# Tuning an antibody against a Seleniivibrio nucleotidyltransferase

The target is a nucleotidyltransferase family protein from Seleniivibrio, possibly just one domain of it.

Target sequence: MRFGLKEETIKAINSVFASYPQIEKAVIFGSRAKGNYREGSDIDICLFGNIDFVLLQNIEISLDALNLPYTIDLVVYDNIQNDELKEHVERVGVSFNITY

Starting antibody Fv: VH: EVQLQQSGPELVQPGASVKISCKTSGYNFDHSIMHWVKQSHGKSLEWIGGINRLYGYTSYKQSFKDKATLTVDKSSSTAYMELNSLTSEDSAVYYCATRSFAYWGQGTLVTVSA VL: DILLTQSPAILSVSPGERVSFSCRASQSVNNFLHWFQQRINGSPRLLIEYATRLASGIPSRFSGSGSGTDFTLTINSVESEDIADYYCQQVLSDPLTFGSGTKLEIK

The two are predicted to dock like this:
Amino acid sequence: MRFGLKEETIKAINSVFASYPQIEKAVIFGSRAKGNYREGSDIDICLFGNIDFVLLQNIEISLDALNLPYTIDLVVYDNIQNDELKEHVERVGVSFNITY
Amino acid sequence: EVQLQQSGPELVQPGASVKISCKTSGYNFDHSIMHWVKQSHGKSLEWIGGINRLYGYTSYKQSFKDKATLTVDKSSSTAYMELNSLTSEDSAVYYCATRSFAYWGQGTLVTVSA
Amino acid sequence: DILLTQSPAILSVSPGERVSFSCRASQSVNNFLHWFQQRINGSPRLLIEYATRLASGIPSRFSGSGSGTDFTLTINSVESEDIADYYCQQVLSDPLTFGSGTKLEIK
């Protein structure tokens, strides 16, 4: 388990990301990256790449189709306007889409 | 059941502004995108833009970038579109729609006349 | 912008006939294409999502096919309640775009 998630959950989410070549990198942040999560905590993911508004929508819909018992919140790094959020992602973010 | 309720029709003068509301009721996710669509002359549909209701990000079709402003009020589950500097070409029905386009508001008629 | 060309502008058929609506994209949209119905004075109603998937609550007489640039909406046996305008929409690329529509009439 990583980030309080089963490896099957991580694999399912990364399979969706792999179907979108515009995603260059995915970074988990928030409580699951810090280790202070609760069982029902959101999965907060920051995506890097050439990801426009419509593509982000389609990624979200693909993740919803996994029917996971989690809320997955996506943000695109280049769209972050809030300095506190940007610093949080940079400070605590952990690579989510590591391939081995 | 998700329902989208839009504000009522607007009759406005050229040069004025109008703010259309779209209130969501029923089960919905705060991070869902809300789209806005213009239908001129009762025929063609034109995407105006969308807003991510969780993080507030917006995207606009280029032709609407200086015309429309999208906002949300999470506490009331209401999205807004403000149209500025109205001309007769802005007379249309305006719709809000959910992320998947499975749910649409009833439409708001905006009529711009002298 | 991705242009969607719908043809013909008007279809006239008899009740019970099979009818097909055409939508052609100026570049590939893969399967990122939706179909909508709009009755007079109504809001658009999602019929088909992602080229082929029947939306919730839509009668099985509706179906969608195609991928890439050429897409078809089919009504296997037209009913009087199907009198409406029909639109395709691409959802692959910003800005989202709609076709100009095809009007279905009953003879």
């Amino acid at each position: 388990m990583r980030f309080g998630l089963k490896e099957e959950t991580i694999k399912a989410i990364n399979s969706v990301f792999a179907s979108y070549p515009q995603i260059e990198k995915a970074v988990i942040f928030g409580s699951r990256a810090k280790g202070n999560y609760r069982e029902g905590s959101d999965i907060d993911i920051c995506l890097f790449g050439n990801i426009d508004f419509v593509l982000l929508q389609n990624i979200e819909i693909s993740l919803d189709a996994l029917n996971l018992p989690y809320t997955i919140d996506l943000v695109v790094y280049d769209n972050i306007q809030n300095d506190e959020l940007k610093e949080h992602v940079e400070r605590v973010g952990v690579s989510f889409n590591i391939t081995y | 059941e998700v329902q989208l309720q839009q504000s009522g029709p607007e009759l406005v003068q050229p040069g004025a502004s109008v703010k259309i509301s779209c209130k969501t009721s029923g089960y919905n996710f705060d991070h869902s995108i809300m789209h806005w669509v213009k239908q001129s002359h009762g025929k063609s549909l034109e995407w105006i833009g969308g807003i991510n209701r969780l993080y507030g990000y917006t995207s606009y079709k280029q032709s609407f970038k200086d015309k429309a402003t999208l906002t949300v009020d999470k506490s009331s589950s209401t999205a807004y579109m403000e149209l500025n500097s109205l001309t007769s070409e802005d007379s249309a029905v305006y719709y809000c729609a959910t992320r998947s386009f499975a749910y649409w508001g009833q439409g708001t008629l905006v009529t711009v006349s002298a | 912008d991705i242009l969607l060309t719908q043809s013909p502008a008007i279809l006239s058929v008899s009740p019970g006939e099979r009818v097909s609506f055409s939508c052609r994209a100026s570049q590939s949209v893969n399967n990122f294409l939706h179909w909508f119905q709009q009755r007079i004075n109504g809001s658009p109603r999602l019929l088909i999502e992602y080229a082929t998937r029947l939306a919730s609550g839509i009668p099985s007489r509706f179906s969608g096919s195609g991928s890439g640039t050429d897409f078809t909406l089919t009504i296997n046996s037209v009913e009087s309640e199907d009198i409406a305008d029909y639109y395709c929409q691409q959802v692959l690329s910003d800005p989202l775009t709609f076709g100009s529509g095809t009007k279905l009439e009953i003879k």

Structures and binding effects here are a model's predictions, not measurements. H: and L: mark the antibody's heavy and light chains, unprefixed residues are the target's, and numbering runs sequentially along each chain.

The starting design sits across a target helix. H:I33 rests against F53 and Q57, H:H35 hydrogen-bonds to Q57, and H:R99 forms salt bridges with E60 and D64. The light chain meets V54, N58 and I61, while CDR-H2 reaches over to D73, V75 and N79. Each mutant is built on, and compared with, the best so far: the working design.

## 1. H:G50D/H:R99K

Problem: H:G50 in CDR-H2 grazes F53, and H:R99 in CDR-H3 lies along Q57, E60 and I61, pairing with E60 and D64. Can aspartate and lysine stand in?

Solution: Predicted affinity falls sharply, and no reliable pose emerges. An acid may be unwelcome beside F53, or lysine may span two carboxylates less well than arginine.

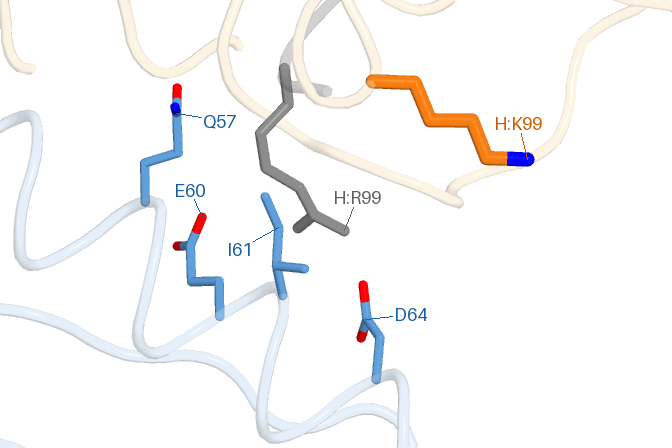
H:R99K laid onto the earlier pose near Q57, E60, I61 and D64, with the old side chain gray, the new one orange and target residues blue. Each close-up shows one of several predicted models, with close polar atoms joined by dashes; a bond that most other predictions lack is treated as absent in the text.

## 2. H:D30N

Problem: H:D30 in CDR-H1 has no consistent target contact. Does its charge matter?

Solution: The mutant scores below the working design. Asparagine makes no lasting contact either, but H:R99 loses its E60 salt bridge and its packing on Q57 and I61. Although H:H35 and H:S100 pick up that packing, the net effect looks like an indirect cost.

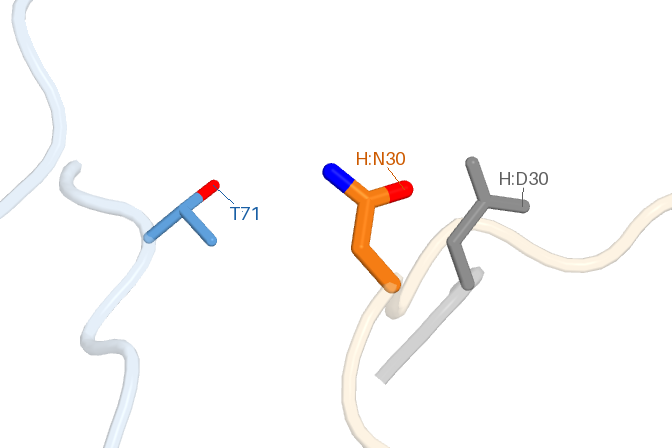
H:D30N, shown with T71.

## 3. L:Y50L/L:S93A

Problem: L:Y50 in CDR-L2 hydrogen-bonds to N58 and leans on I61, while L:S93 in CDR-L3 skims V54. What if both become nonpolar?

Solution: Predicted affinity falls, and the model cannot place the antibody with confidence. Losing tyrosine is the likelier cause, since it made more contact, but the pair cannot be separated.

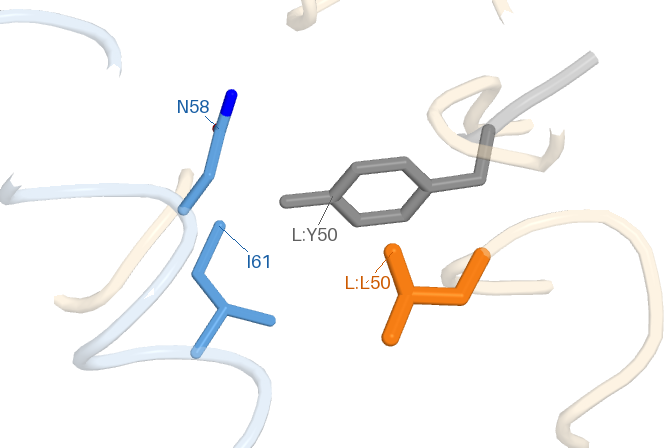
L:Y50L with N58 and I61.

## 4. L:Y50A/L:L92S

Problem: L:Y50 meets N58 and I61, and L:L92 in CDR-L3 brushes V54 and N58. How do smaller residues fare?

Solution: This mutant scores below the working design. Alanine hardly reaches I61, while serine keeps leucine's faint contacts. The pose shifts, with H:L54 moving from D73 to V75 and H:R99 no longer packing on Q57 or I61. Tyrosine may help position the whole antibody.

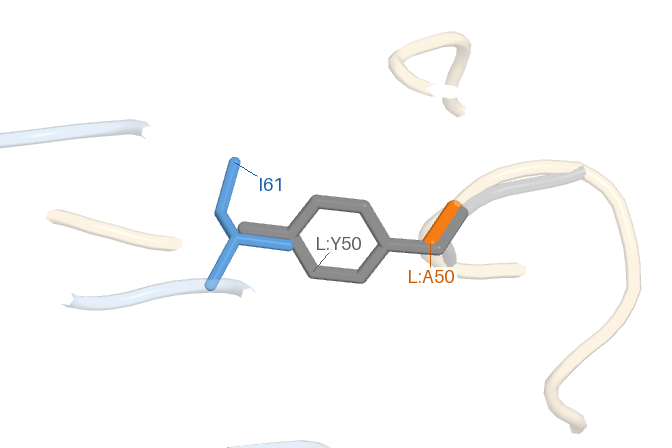
L:Y50A beside I61, with the old binder laid onto the new pose.

## 5. H:S32N

Problem: H:S32 in CDR-H1 makes no stable contact. What does a longer polar side chain do?

Solution: Predicted affinity holds about level. Asparagine just reaches E60 and D73, apparently too lightly to matter.

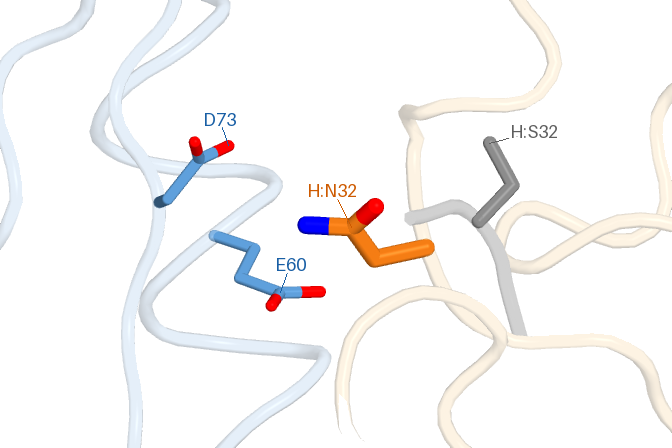
H:S32N with E60 and D73.

## 6. H:N52Q

Problem: H:N52 in CDR-H2 has only glancing contact with F53 and E60. What happens when its amide sits one carbon farther out?

Solution: Predicted affinity rises, and this becomes the working design. Glutamine hydrogen-bonds to E60 and to the backbone of L74, in a target strand, while framework residue H:W47 settles against F53. The extra length probably brings the amide within bonding range.

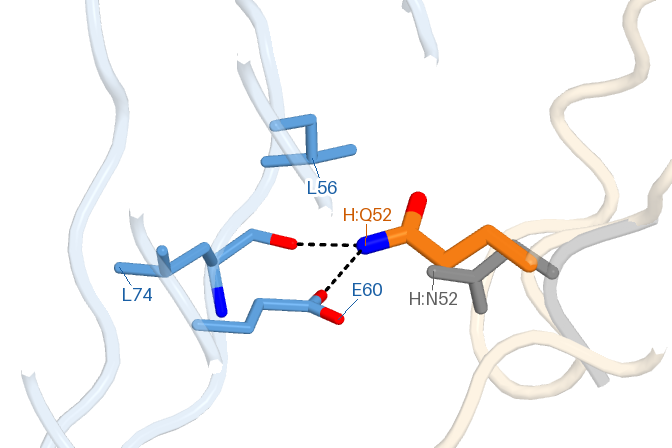
H:N52Q with L56, E60 and L74.

## 7. H:I33F/H:S100L

Problem: H:I33 in CDR-H1 contacts F53 and Q57, whereas H:S100 in CDR-H3 has no regular partner. Is there room for larger hydrophobic residues?

Solution: The mutant scores above the working design, and both substitutions carry forward. Phenylalanine covers F53, L56, Q57 and E60, and leucine meets Q57 and I61. H:Q52 gives up its E60 bond, while L:Y50 bonds to N58 and L:D94 to D52. Wider coverage of the helix plausibly helps, though neither substitution can claim sole credit.

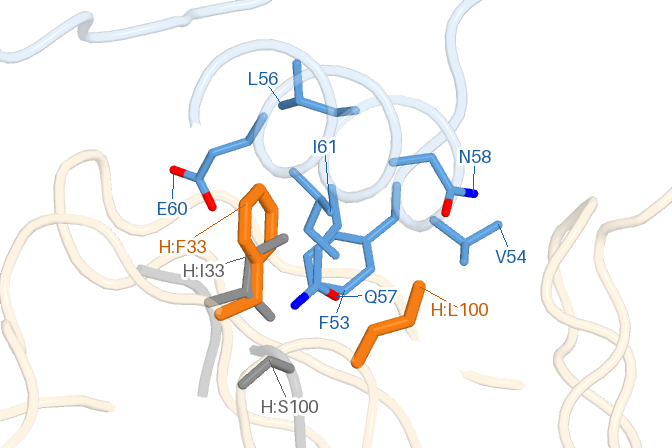
H:I33F/H:S100L with F53, V54, L56, Q57, N58, E60 and I61.

## 8. L:Y50I

Problem: L:Y50 now both packs against and hydrogen-bonds to N58. Can isoleucine take its place?

Solution: Predicted affinity falls steeply. Isoleucine finds no lasting contact, and the backbone bond from L:V91 to N58 disappears, as does the L:D94 bond to D52. New CDR-H2 contacts evidently do not compensate. A short, branched side chain seems unable to support the light chain against the helix.

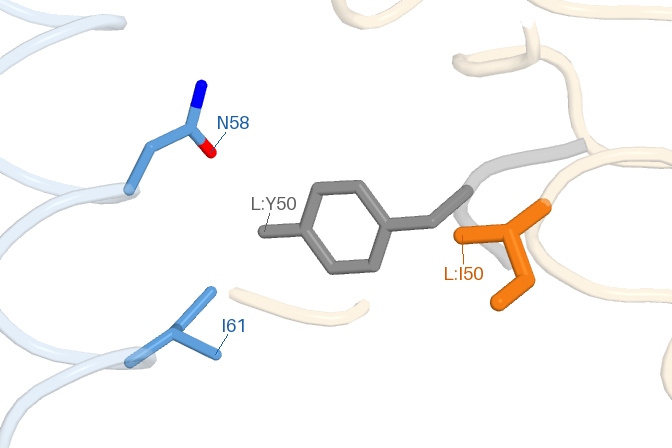
L:Y50I with N58 and I61.

## 9. H:G50S/L:D94N

Problem: H:G50 lightly touches F53. L:D94 in CDR-L3 hydrogen-bonds to D52 and the V54 backbone, but sits close to D52's like charge. How do serine and a neutral amide compare?

Solution: The pair scores far below the working design. Asparagine loses those bonds and simply packs on V54. Serine presses against F53, while H:H35 stops packing there. Crowding at F53 or the lost bonds could outweigh any relief from repulsion.

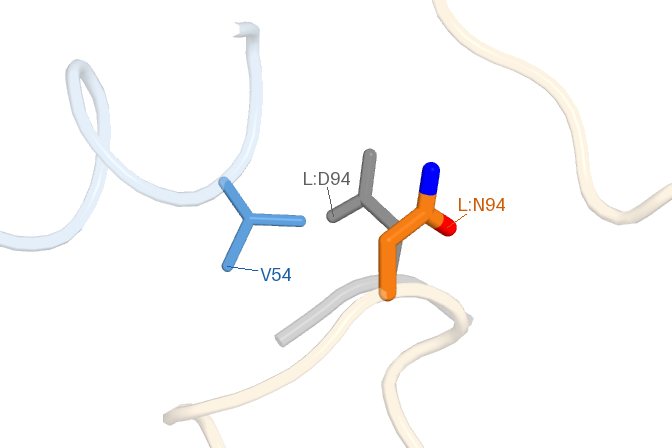
L:D94N beside V54, with the old binder laid onto the new pose.

## 10. H:F33V/H:Y55F

Problem: H:F33 spans F53, L56, Q57 and E60, and H:Y55 in CDR-H2 lies against L74, V75 and L85. What does trimming both do?

Solution: Predicted affinity falls. Valine reaches only F53 and Q57, and the new phenylalanine keeps V75 and L85 but loses L74. Reduced coverage at either site could be responsible.

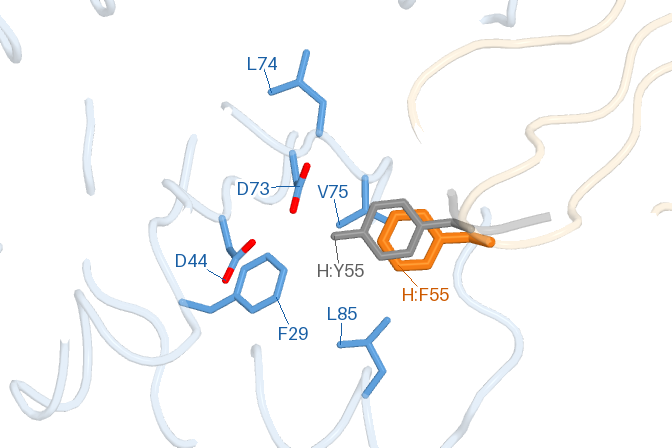
H:Y55F with F29, D44, D73, L74, V75 and L85.

## 11. H:L100S/L:D94S

Problem: H:L100 rests on Q57 and I61, and L:D94 bonds to D52 and V54 despite the nearby negative charge. What if both become serine?

Solution: This mutant scores above the working design and replaces it. H:S100 has no persistent contact, and L:S94 only skims D52 and V54. Elsewhere, H:W47 regains F53, H:Y57 bonds to the F53 backbone and H:R99 packs on Q57 again, though L:Y50 loses its N58 bond. Less bulk or less repulsion may let the heavy chain seat better.

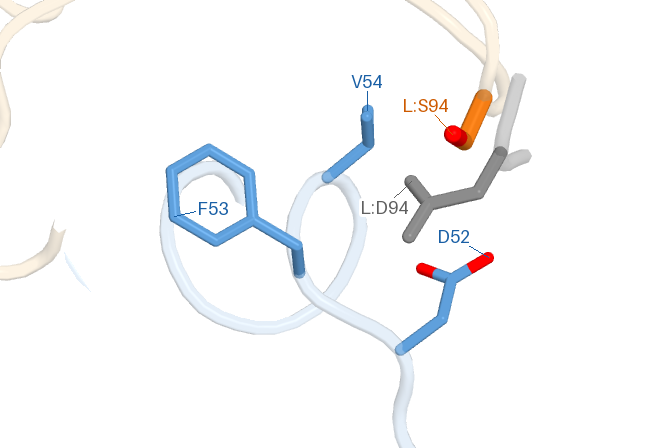
L:D94S with D52, F53 and V54.

## 12. H:F33Y/L:Y50F

Problem: H:F33 covers F53, L56, Q57 and E60, while L:Y50 now only grazes I61. What comes of adding a hydroxyl to the first ring and removing it from the second?

Solution: Predicted affinity falls a long way. H:Y33 keeps its packing and adds bonds to E60 and the Q57 backbone, and L:F50 packs on I61. However, H:S32 loses a bond to E60 and H:Y55 loses L74. These contacts do not readily explain so large a drop.

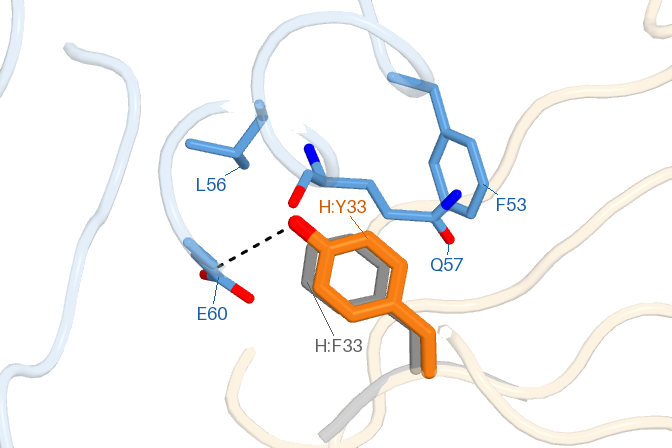
H:F33Y with F53, L56, Q57 and E60.

## 13. H:S32N/L:S94D

Problem: H:S32 now hydrogen-bonds to E60, and L:S94 brushes D52 and V54. How do asparagine and the original aspartate fare here?

Solution: The mutant scores about level and is not kept. Asparagine preserves the E60 bond and adds packing, while aspartate contacts V54 and again puts like charge near D52. Unless the effects cancel, that repulsion costs little, so its removal may not explain the gain in mutant 11.

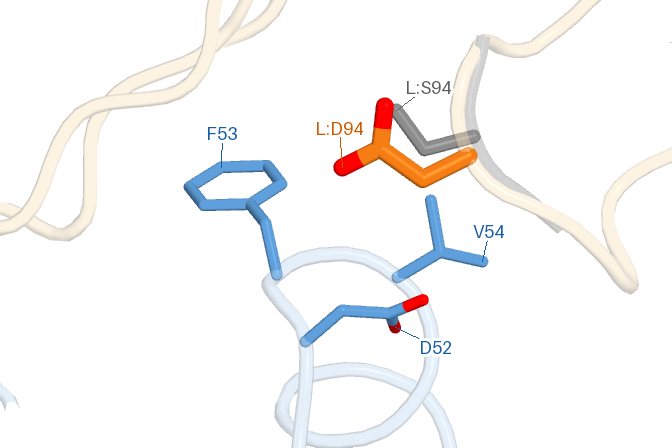
L:S94D with D52, F53 and V54.

## 14. L:L92N

Problem: L:L92 has only slight contact with V54 and N58. Does polarity matter here?

Solution: Predicted affinity is essentially unchanged, so leucine stays. Asparagine merely grazes V54, suggesting a tolerant position at the rim.

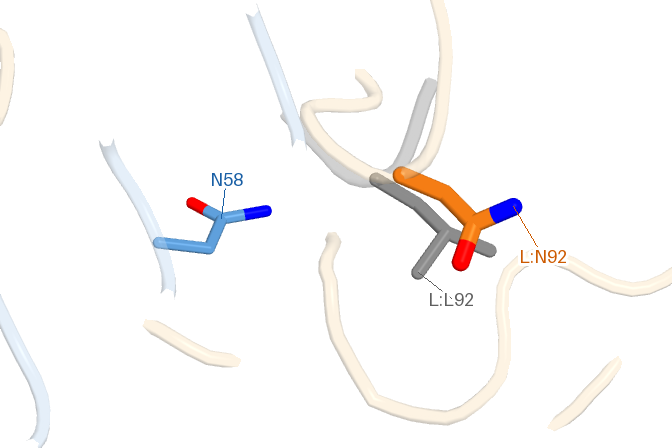
L:L92N with N58.

## 15. H:Y27F/H:H35R

Problem: In CDR-H1, H:Y27 skims T71 and H:H35 hydrogen-bonds to Q57. Can phenylalanine and arginine fill these places?

Solution: The mutant scores far below the working design and yields no dependable pose. A long, charged arginine may not fit the central spot beside Q57, although the other substitution could contribute.

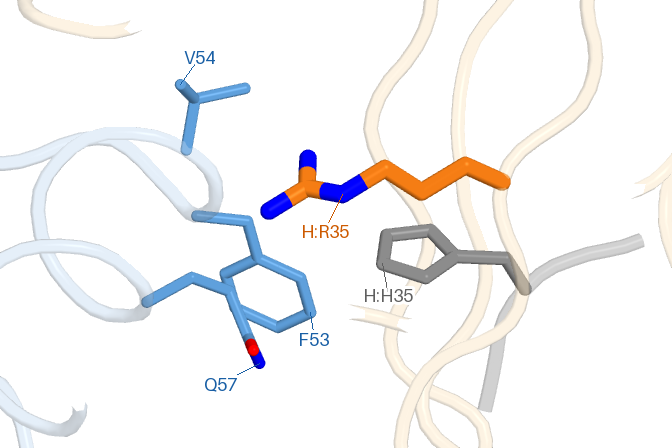
H:H35R with F53, V54 and Q57.

## What this target wants

The best design is mutant 11, which differs from the start by H:I33F/H:N52Q/L:D94S. It scores far above the starting design, and its predicted interface is confident.

Final design: VH: EVQLQQSGPELVQPGASVKISCKTSGYNFDHSFMHWVKQSHGKSLEWIGGIQRLYGYTSYKQSFKDKATLTVDKSSSTAYMELNSLTSEDSAVYYCATRSFAYWGQGTLVTVSA VL: DILLTQSPAILSVSPGERVSFSCRASQSVNNFLHWFQQRINGSPRLLIEYATRLASGIPSRFSGSGSGTDFTLTINSVESEDIADYYCQQVLSSPLTFGSGTKLEIK

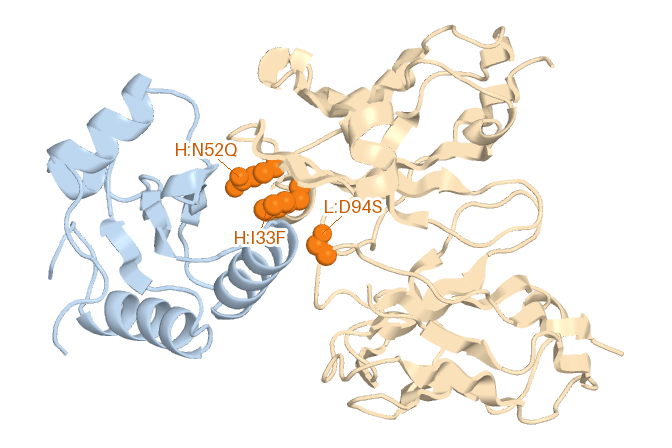
The final complex, with the target pale blue, the binder pale orange and side chains that differ from the start as orange spheres.

The predictions favor aromatic coverage of the helix around F53 and L56, supplied by H:F33, H:W47 and H:Y57. Polar partners line the rest of it: H:H35 for Q57, H:S32 for E60, H:R99 for E60 and D64, and the L:V91 backbone for N58. At the neighboring strand, they favor H:Q52, long enough to reach the L74 backbone, with H:Y55 covering L74, V75 and L85. Glutamine is the only gain isolated by a single substitution.

They also favor keeping L:Y50, since every mutant replacing it scores lower even though its contacts vary, and H:D30, despite its lack of direct contact. H:S32 and L:L92 tolerate asparagine, and small serines suffice at H:100 and L:94. On the weaker evidence of paired substitutions, avoid adding a side chain at H:G50, replacing H:H35 or H:R99, or swapping H:F33 for valine or tyrosine.